# Side-chain chemistry between a minibinder and a nuclear transport factor 2 family protein

The target, a nuclear transport factor 2 family protein from Actinomycetota, presents a chemically mixed site. Aromatic and aliphatic side chains on its strands lie among loops rich in acidic, basic and amide groups. A binder has to cover the nonpolar surface while giving the polar groups partners that compensate for the water they lose.

Target sequence: MTTITTAAPDVSSLVQGIEGRDGRAVAAWYAPDATLTVVDRNHPPSQPQVFTGTAQIAALLTDVCSREMTHEVRDLVVTPDRLAFTEHCTYADGTKVLCGTVATLSHGLITQQTALQVWDE

Starting design, a helical minibinder of 76 residues: SRYELTRRNFERLKRKVAKRDELSEGKAEALLYQVKGIASDMEQVGLPKSDLKEIERLIEIMKEALEEKREERRKQ

The predicted pose of the binder on its target:
């Protein structure tokens, strides 16, 4: 008995959830004790915004998915224990938001995620 | 400190809300969510209750401003 190979998970439902603004589908990818850390102009690296657990993360995702904007996932990289991608988001008036995310996977679920975001002023 | 950063963000966002009529719909919607996020920070770091009342008023102002911009867009 030599090795057990773990394949990268299929994240197509996560991508479809993001691009379809389906907050419940996206939230299902998070482990019960997951952390989602957001760094942006209002929350610099020394004082990030942190969402812990499914209730807080689901509330954030519901809020984000309620906005009148489109979301496109690009630059997707998936390994057995890592997930990274960008989100290119556009409000109805053309205003852009760019989010870059990296996450840790365990047993096919996100346990920790860091998101960096910037936007048109 | 986190308190000082939060106070600076609060003052900065107040100035942006004051100029909300100049914002496009998308930027107004983005500002509303930034104001909501800072309100949460303000409670956590313990800014004065008068400031907490003011940020809640700013949230309502931005909700109204956003709805007005959406109505104008729908008429076009």
């Amino acid at each position: 008995m030599t090795t057990i190979t773990t394949a990268a998970p299929d994240v197509s439902s996560l991508v479809q959830g993001i691009e379809g603004r389906d907050g419940r589908a996206v939230a299902a990818w998070y482990a019960p004790d997951a952390t989602l850390t957001v760094v942006d102009r209002n929350h610099p690296p020394s004082q990030p915004q942190v969402f812990t657990g499914t209730a807080q993360i689901a509330a954030l995702l519901t809020d984000v998915c309620s906005r009148e904007m489109t979301h496109e996932v690009r630059d997707l990289v998936v390994t057995p224990d890592r997930l990274a991608f960008t989100e290119h988001c556009t409000y109805a008036d053309g205003t852009k938001v760019l989010c870059g995310t990296v996450a840790t996977l365990s047993h096919g679920l996100i346990t920790q995620q860091t998101a960096l975001q910037v936007w048109d002023e | 400190s986190r308190y000082e950063l939060t106070r600076r963000n609060f003052e900065r966002l107040k100035r942006k809300v004051a100029k909300r009529d100049e914002l496009s719909e998308g930027k107004a919607e983005a500002l509303l969510y930034q104001v909501k996020g800072i309100a949460s920070d303000m409670e956590q770091v313990g800014l004065p209750k008068s400031d907490l009342k003011e940020i809640e008023r700013l949230i309502e102002i931005m909700k109204e401003a956003l709805e007005e911009k959406r109505e104008e867009r729908r008429k076009q």

Every effect described here is computed from a predicted structure, and neither the structures nor the outcomes are measured.

At the outset, the binder's helix 1 runs along target N42, P44 and Q47, while helix 2 meets target R67, Y91, D93 and W119, among others. Each round makes one substitution in the current lead, the best design up to that point, and is compared with it.

## Helix 2 and the aromatic surface

The first round makes A30I in helix 2, where the alanine rests against target Y91. The mutant's predicted target binding is enhanced, and it becomes the current lead. Isoleucine keeps the Y91 contact and also reaches target W119, so the gain probably comes from burying more of the aromatic surface under a larger hydrophobic side chain.

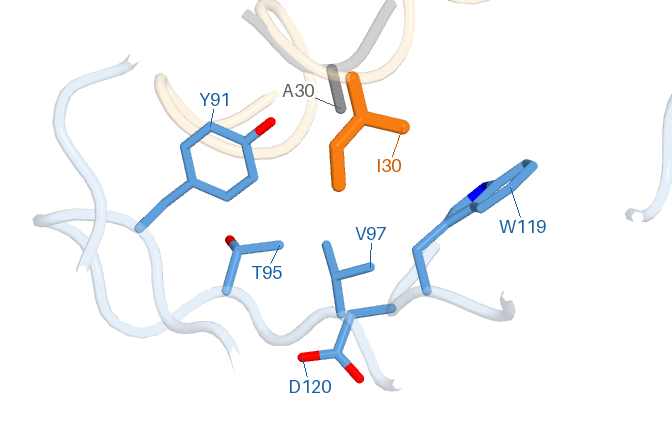
A30I near target Y91, V97 and W119, with the old side chain in gray, the new one in orange and target residues in blue. Throughout, dashed lines are the polar contacts of just the one model drawn; the text follows the consensus of the predictions, so the two can differ.

Y33H replaces a tyrosine that lies against target D63 and R67 and hydrogen-bonds to D63. Put simply, the binder is predicted to stick more tightly, and the substitution is carried forward. Histidine gives up the D63 contacts but forms a hydrogen bond with R67 while still lying against it. A smaller polar ring may be better placed to pair with the arginine.

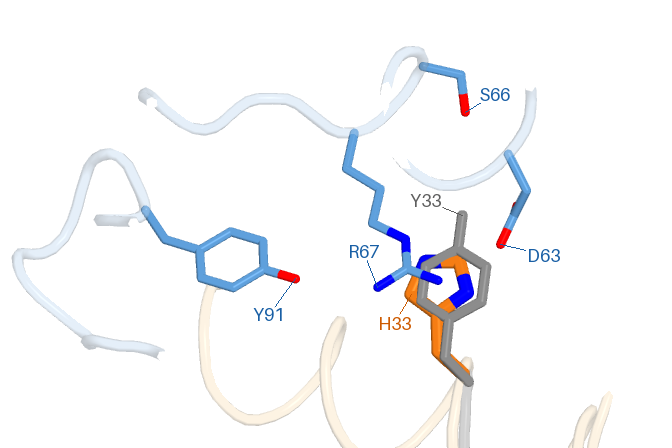
Y33H beside target D63 and R67.

Q34W alters a glutamine that hydrogen-bonds to target N42 and leans on target W119. Against the current lead, the result is predicted to be a far poorer binder, so glutamine stays. Tryptophan retains the N42 bond and settles against that residue, but loses W119, and binder N9 no longer fits snugly against N42. The bulky indole may crowd the loop instead of pairing with the target's own tryptophan.

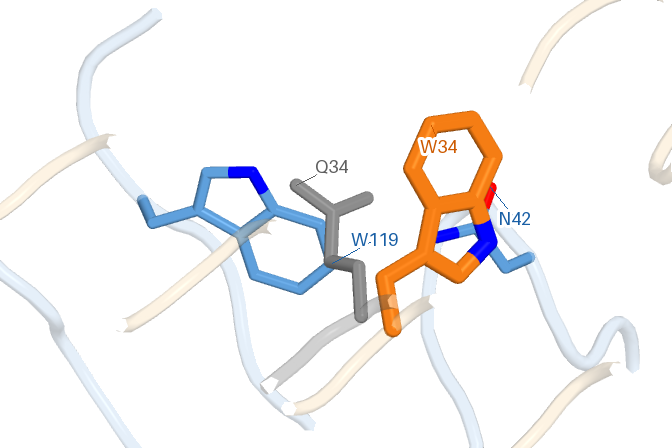
Q34W with target N42 and W119.

I30T returns to the isoleucine, which in the current lead touches target Y91, V97 and W119. Computed binding is diminished in this mutant, and isoleucine is retained. Threonine contacts only W119. It is branched like isoleucine but shorter and partly polar, and together with the alanine result this suggests that the position needs enough hydrocarbon to span the patch.

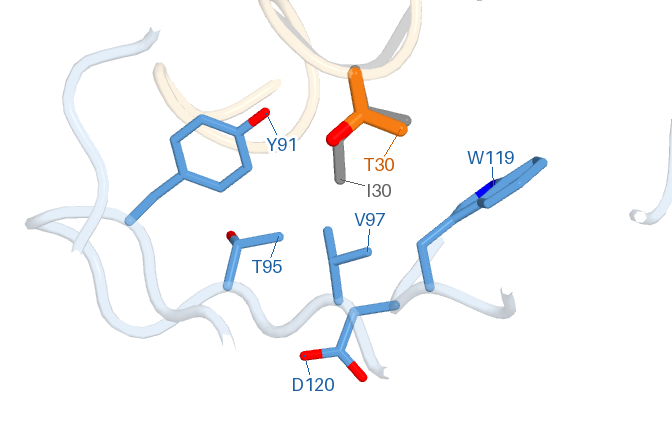
I30T among target Y91, V97 and W119.

E29Q removes the charge from a glutamate that lies against target Y91. In short, the binder is expected to stick about as well as before, and the lead is unchanged. Glutamine has nearly the same shape and makes the same contact, which implies that the charge contributes little at this side-chain length.

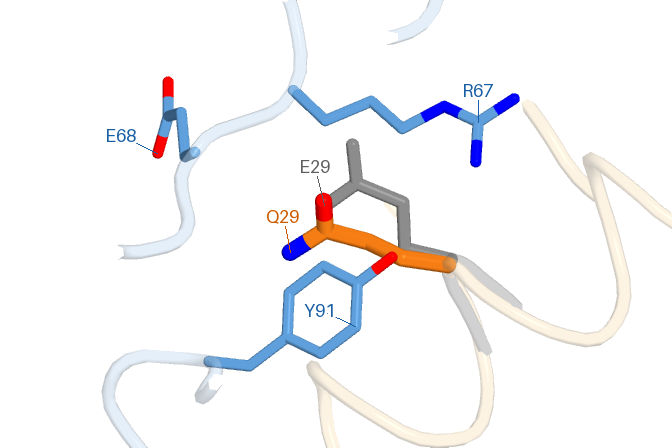
E29Q near target R67, E68 and Y91.

## The loop before helix 2 and the face of helix 1

S24K changes a loop serine that hydrogen-bonds to target D93. Relative to the current lead, it is predicted to make a much poorer binder and is discarded. Although lysine could in principle form a salt bridge with the aspartate, it only grazes it, and binder I30 loses touch with target V97. A short hydroxyl side chain seems to fit where a long, flexible cation does not.

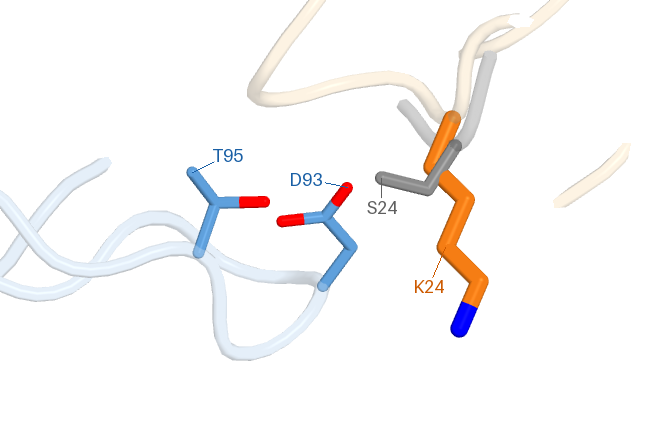
S24K beside target D93 and T95.

R12Q acts on helix 1, where the arginine hydrogen-bonds to target N42. The mutant shows diminished binding in the model and is set aside. Glutamine makes no lasting contact with the target, and binder N9 also loses its close fit against N42. The amide can form hydrogen bonds, but it is probably too short to reach this partner.

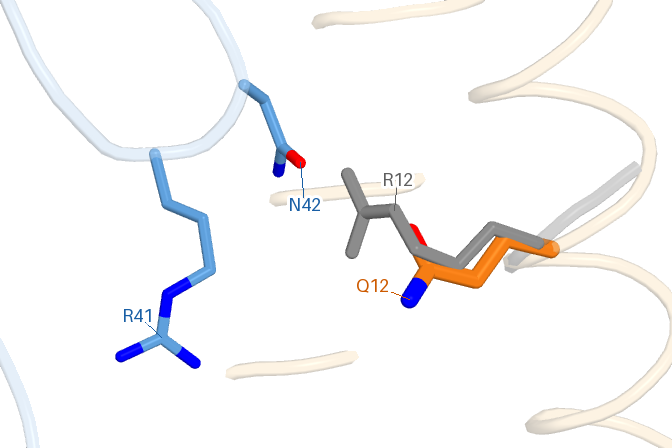
R12Q near target R41 and N42.

R12E reverses the charge of the same arginine, the one bonded to target N42. Put simply, the binder is predicted to hold less tightly, and arginine remains. An acid might seem suited to the nearby target R41, yet glutamate finds no stable partner. Both replacements lose the N42 bond, which points to arginine's reach and donor groups as the useful features.

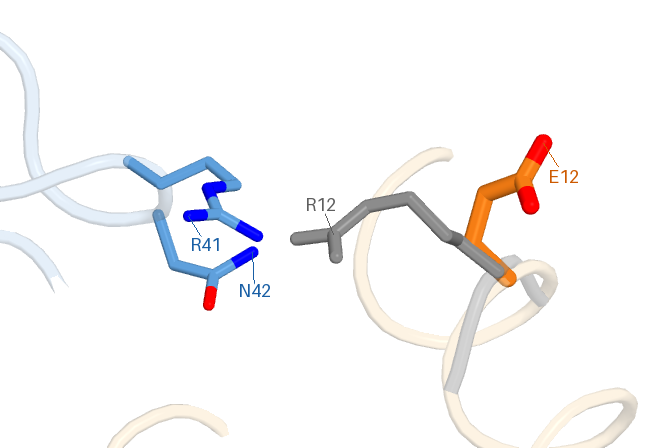
R12E near target R41 and N42.

L5Y enlarges a leucine that sits against target P44 and Q47. Compared with the current lead, this is expected to be a poorer binder, so it is not kept. Tyrosine touches only P44. Binder T6 gains a hydrogen bond to Q47, but the bonds from binder S1 to Q47, E25 to target D93 and Q34 to target N42 disappear. Such scattered losses suggest that the ring shifts how the whole binder sits.

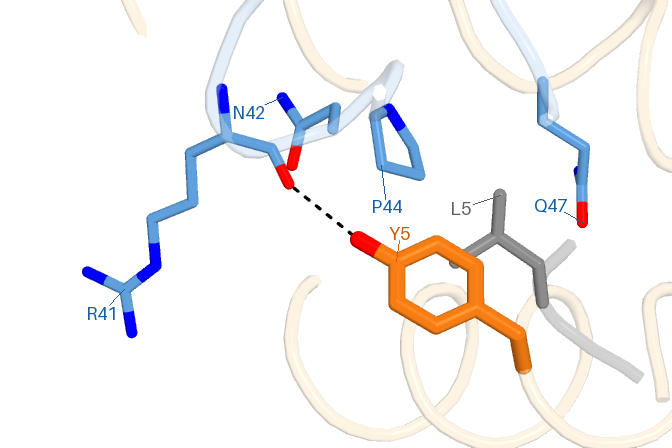
L5Y beside target P44 and Q47.

## The flanks of helix 2 and the body of helix 3

I38V shortens a helix 2 isoleucine that only brushes target N42 in the current lead. Predicted target binding is enhanced, and this mutant takes over as the lead. Valine, though smaller, makes firmer contact with N42, with no other contact changing. Removing one carbon may let the helix settle closer to the loop.

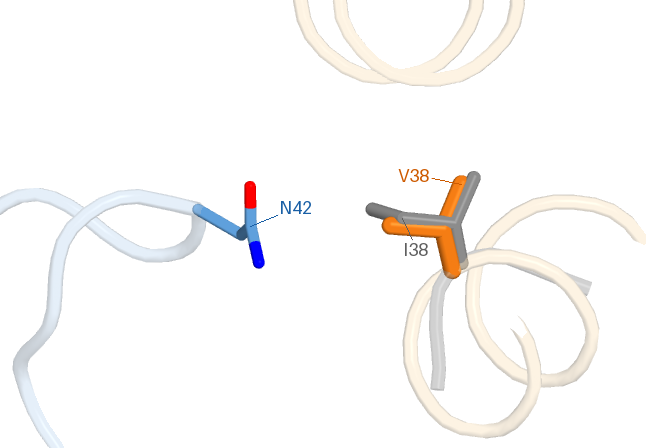
I38V beside target N42.

E29D shortens the glutamate lying against target Y91 while keeping its charge. In plain terms, the binder is predicted to stick more tightly, and aspartate is carried forward. It stays against Y91 and adds a hydrogen bond to it. Elsewhere, binder H33 gains a hydrogen bond and binder K36 a salt bridge, both with target D63, while binder R70 meets target E68. Since glutamine made little difference here, the shorter reach is the likely advantage, positioning the carboxylate and perhaps drawing neighboring residues in.

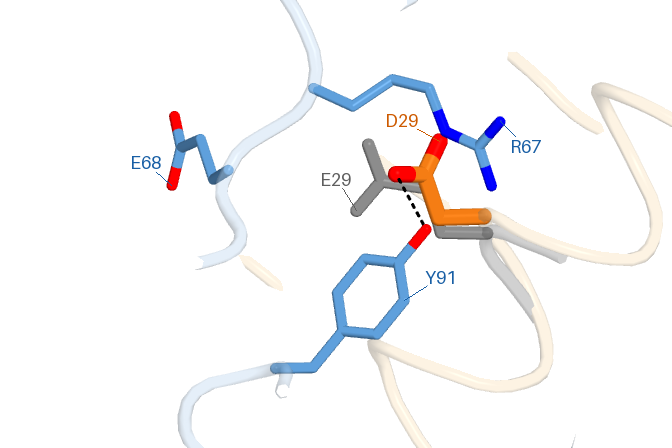
E29D near target R67, E68 and Y91.

E54D makes the same chemical change in helix 3, at a glutamate with no persistent target contact. Against the current lead, it leaves predicted binding essentially unchanged and is not adopted. Aspartate is equally out of contact, so the target presumably has little means of distinguishing the two.

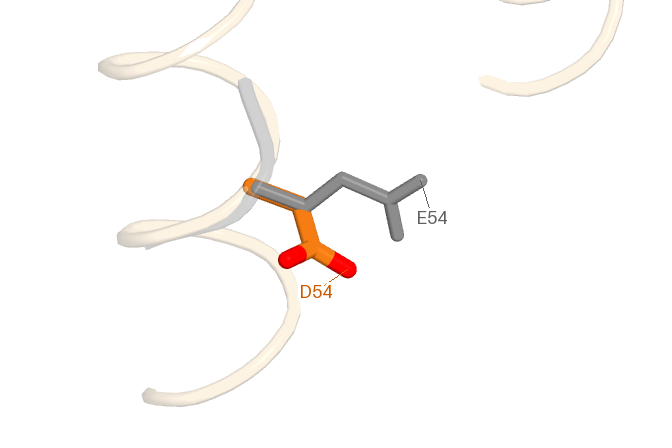
E54D, with no target residue close enough to be drawn.

G26L adds a side chain near the start of helix 2, where the glycine backbone hydrogen-bonds to target D93. The mutant's computed binding is greatly diminished, and glycine stays. The complex can no longer be modelled with confidence, so no new contacts can be described. A plausible explanation is that the backbone must approach D93 so closely that there is no room for leucine.

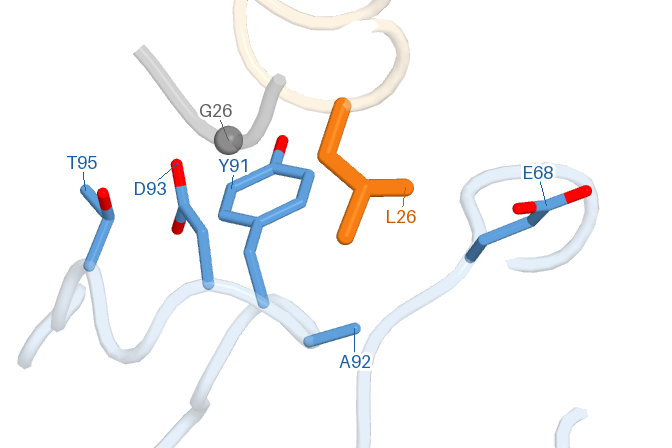
G26L near target Y91, A92, D93 and T95.

## The N-terminal edge and the charged rim

R2A trims an arginine in helix 1 that lies against target Q47 and bonds to it through the binder's backbone. Put simply, the binder is expected to stick much as before, and the lead stands. Alanine still touches Q47, although the hydrogen bond is absent. Neither that bond nor the long side chain appears to contribute much.

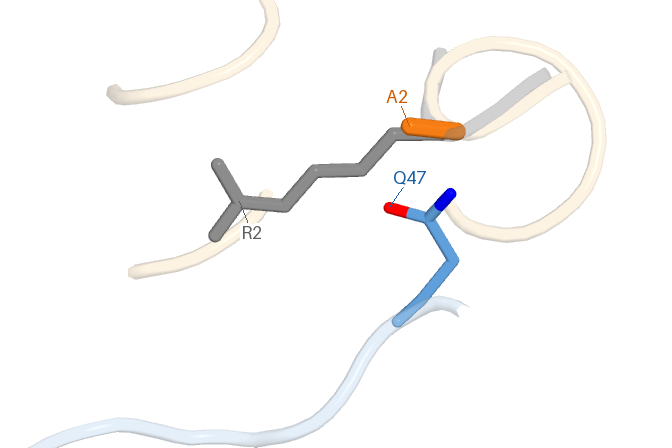
R2A beside target Q47.

R2E places an acid at the same position, again replacing the arginine that contacts target Q47. Beside the current lead, it is predicted to be an equivalent binder and is not taken up. Like alanine, glutamate touches Q47 without the backbone bond. Similar results for positive, neutral and negative residues suggest that this edge is indifferent to charge.

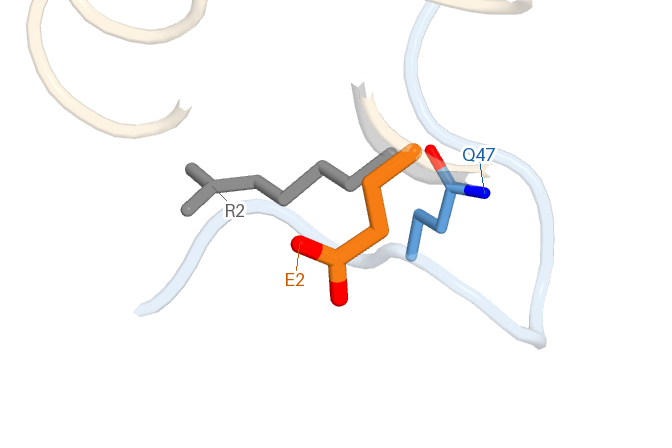
R2E beside target Q47.

R70N replaces a helix 3 arginine that rests on target E68 and forms a salt bridge with it. Modelled target binding is preserved in the mutant, and the lead keeps its arginine. Asparagine has no regular contact with the target, while binder K27 gains one with target T95. The salt bridge may be worth little because water competes for both charges, or the new contact may offset its loss.

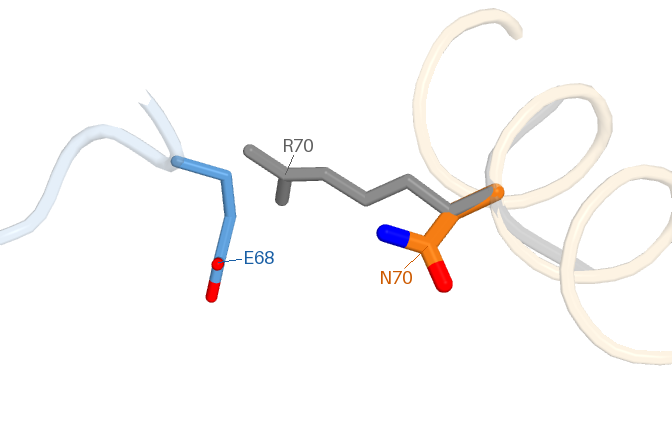
R70N near target E68.

H33Q exchanges the histidine that now hydrogen-bonds to both target D63 and R67 and lies against the latter. In short, the binder is predicted to hold about as tightly as before, and histidine remains. Glutamine keeps both interactions with R67 but lacks the D63 bond. Tyrosine, by contrast, bonded to D63 and not to R67, so the bond to the arginine appears to be the more valuable one.

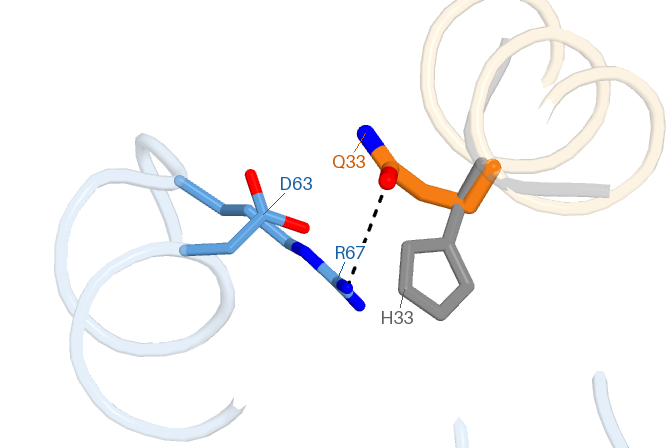
H33Q beside target D63 and R67.

## The assembled interface

The best design overall carries E29D/A30I/Y33H/I38V, all in helix 2. It is predicted to bind far better than the starting design, and its interface is modelled with confidence.

Final sequence: SRYELTRRNFERLKRKVAKRDELSEGKADILLHQVKGVASDMEQVGLPKSDLKEIERLIEIMKEALEEKREERRKQ

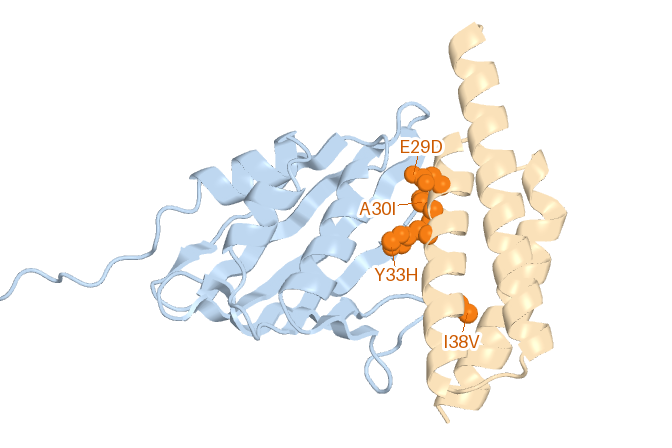
The final complex, with the target in pale blue, the binder in pale orange and the side chains that differ from the start as orange spheres.

The predictions favor a hydrophobic side chain at binder position 30 that, like isoleucine, spans target Y91, V97 and W119. Around it they favor compact polar residues: aspartate at 29 to bond with target Y91, and histidine or glutamine at 33 to bond with target R67. Target D93 is best met by the small serine at 24 and the backbone of glycine at 26. The target loop from N42 to Q47 is best served by leucine at 5, a long donor such as arginine at 12, glutamine at 34 and valine at 38.

The main thing to avoid is bulk at close contacts, since the largest predicted losses come from lysine at binder position 24, leucine at 26 and tryptophan at 34. Tyrosine at 5, threonine at 30, and glutamine or glutamate at 12 are also disfavored. Positions 2, 54 and 70 tolerate the substitutions tried, and the predictions generally reward side-chain length and fit more than charge pairing at the periphery.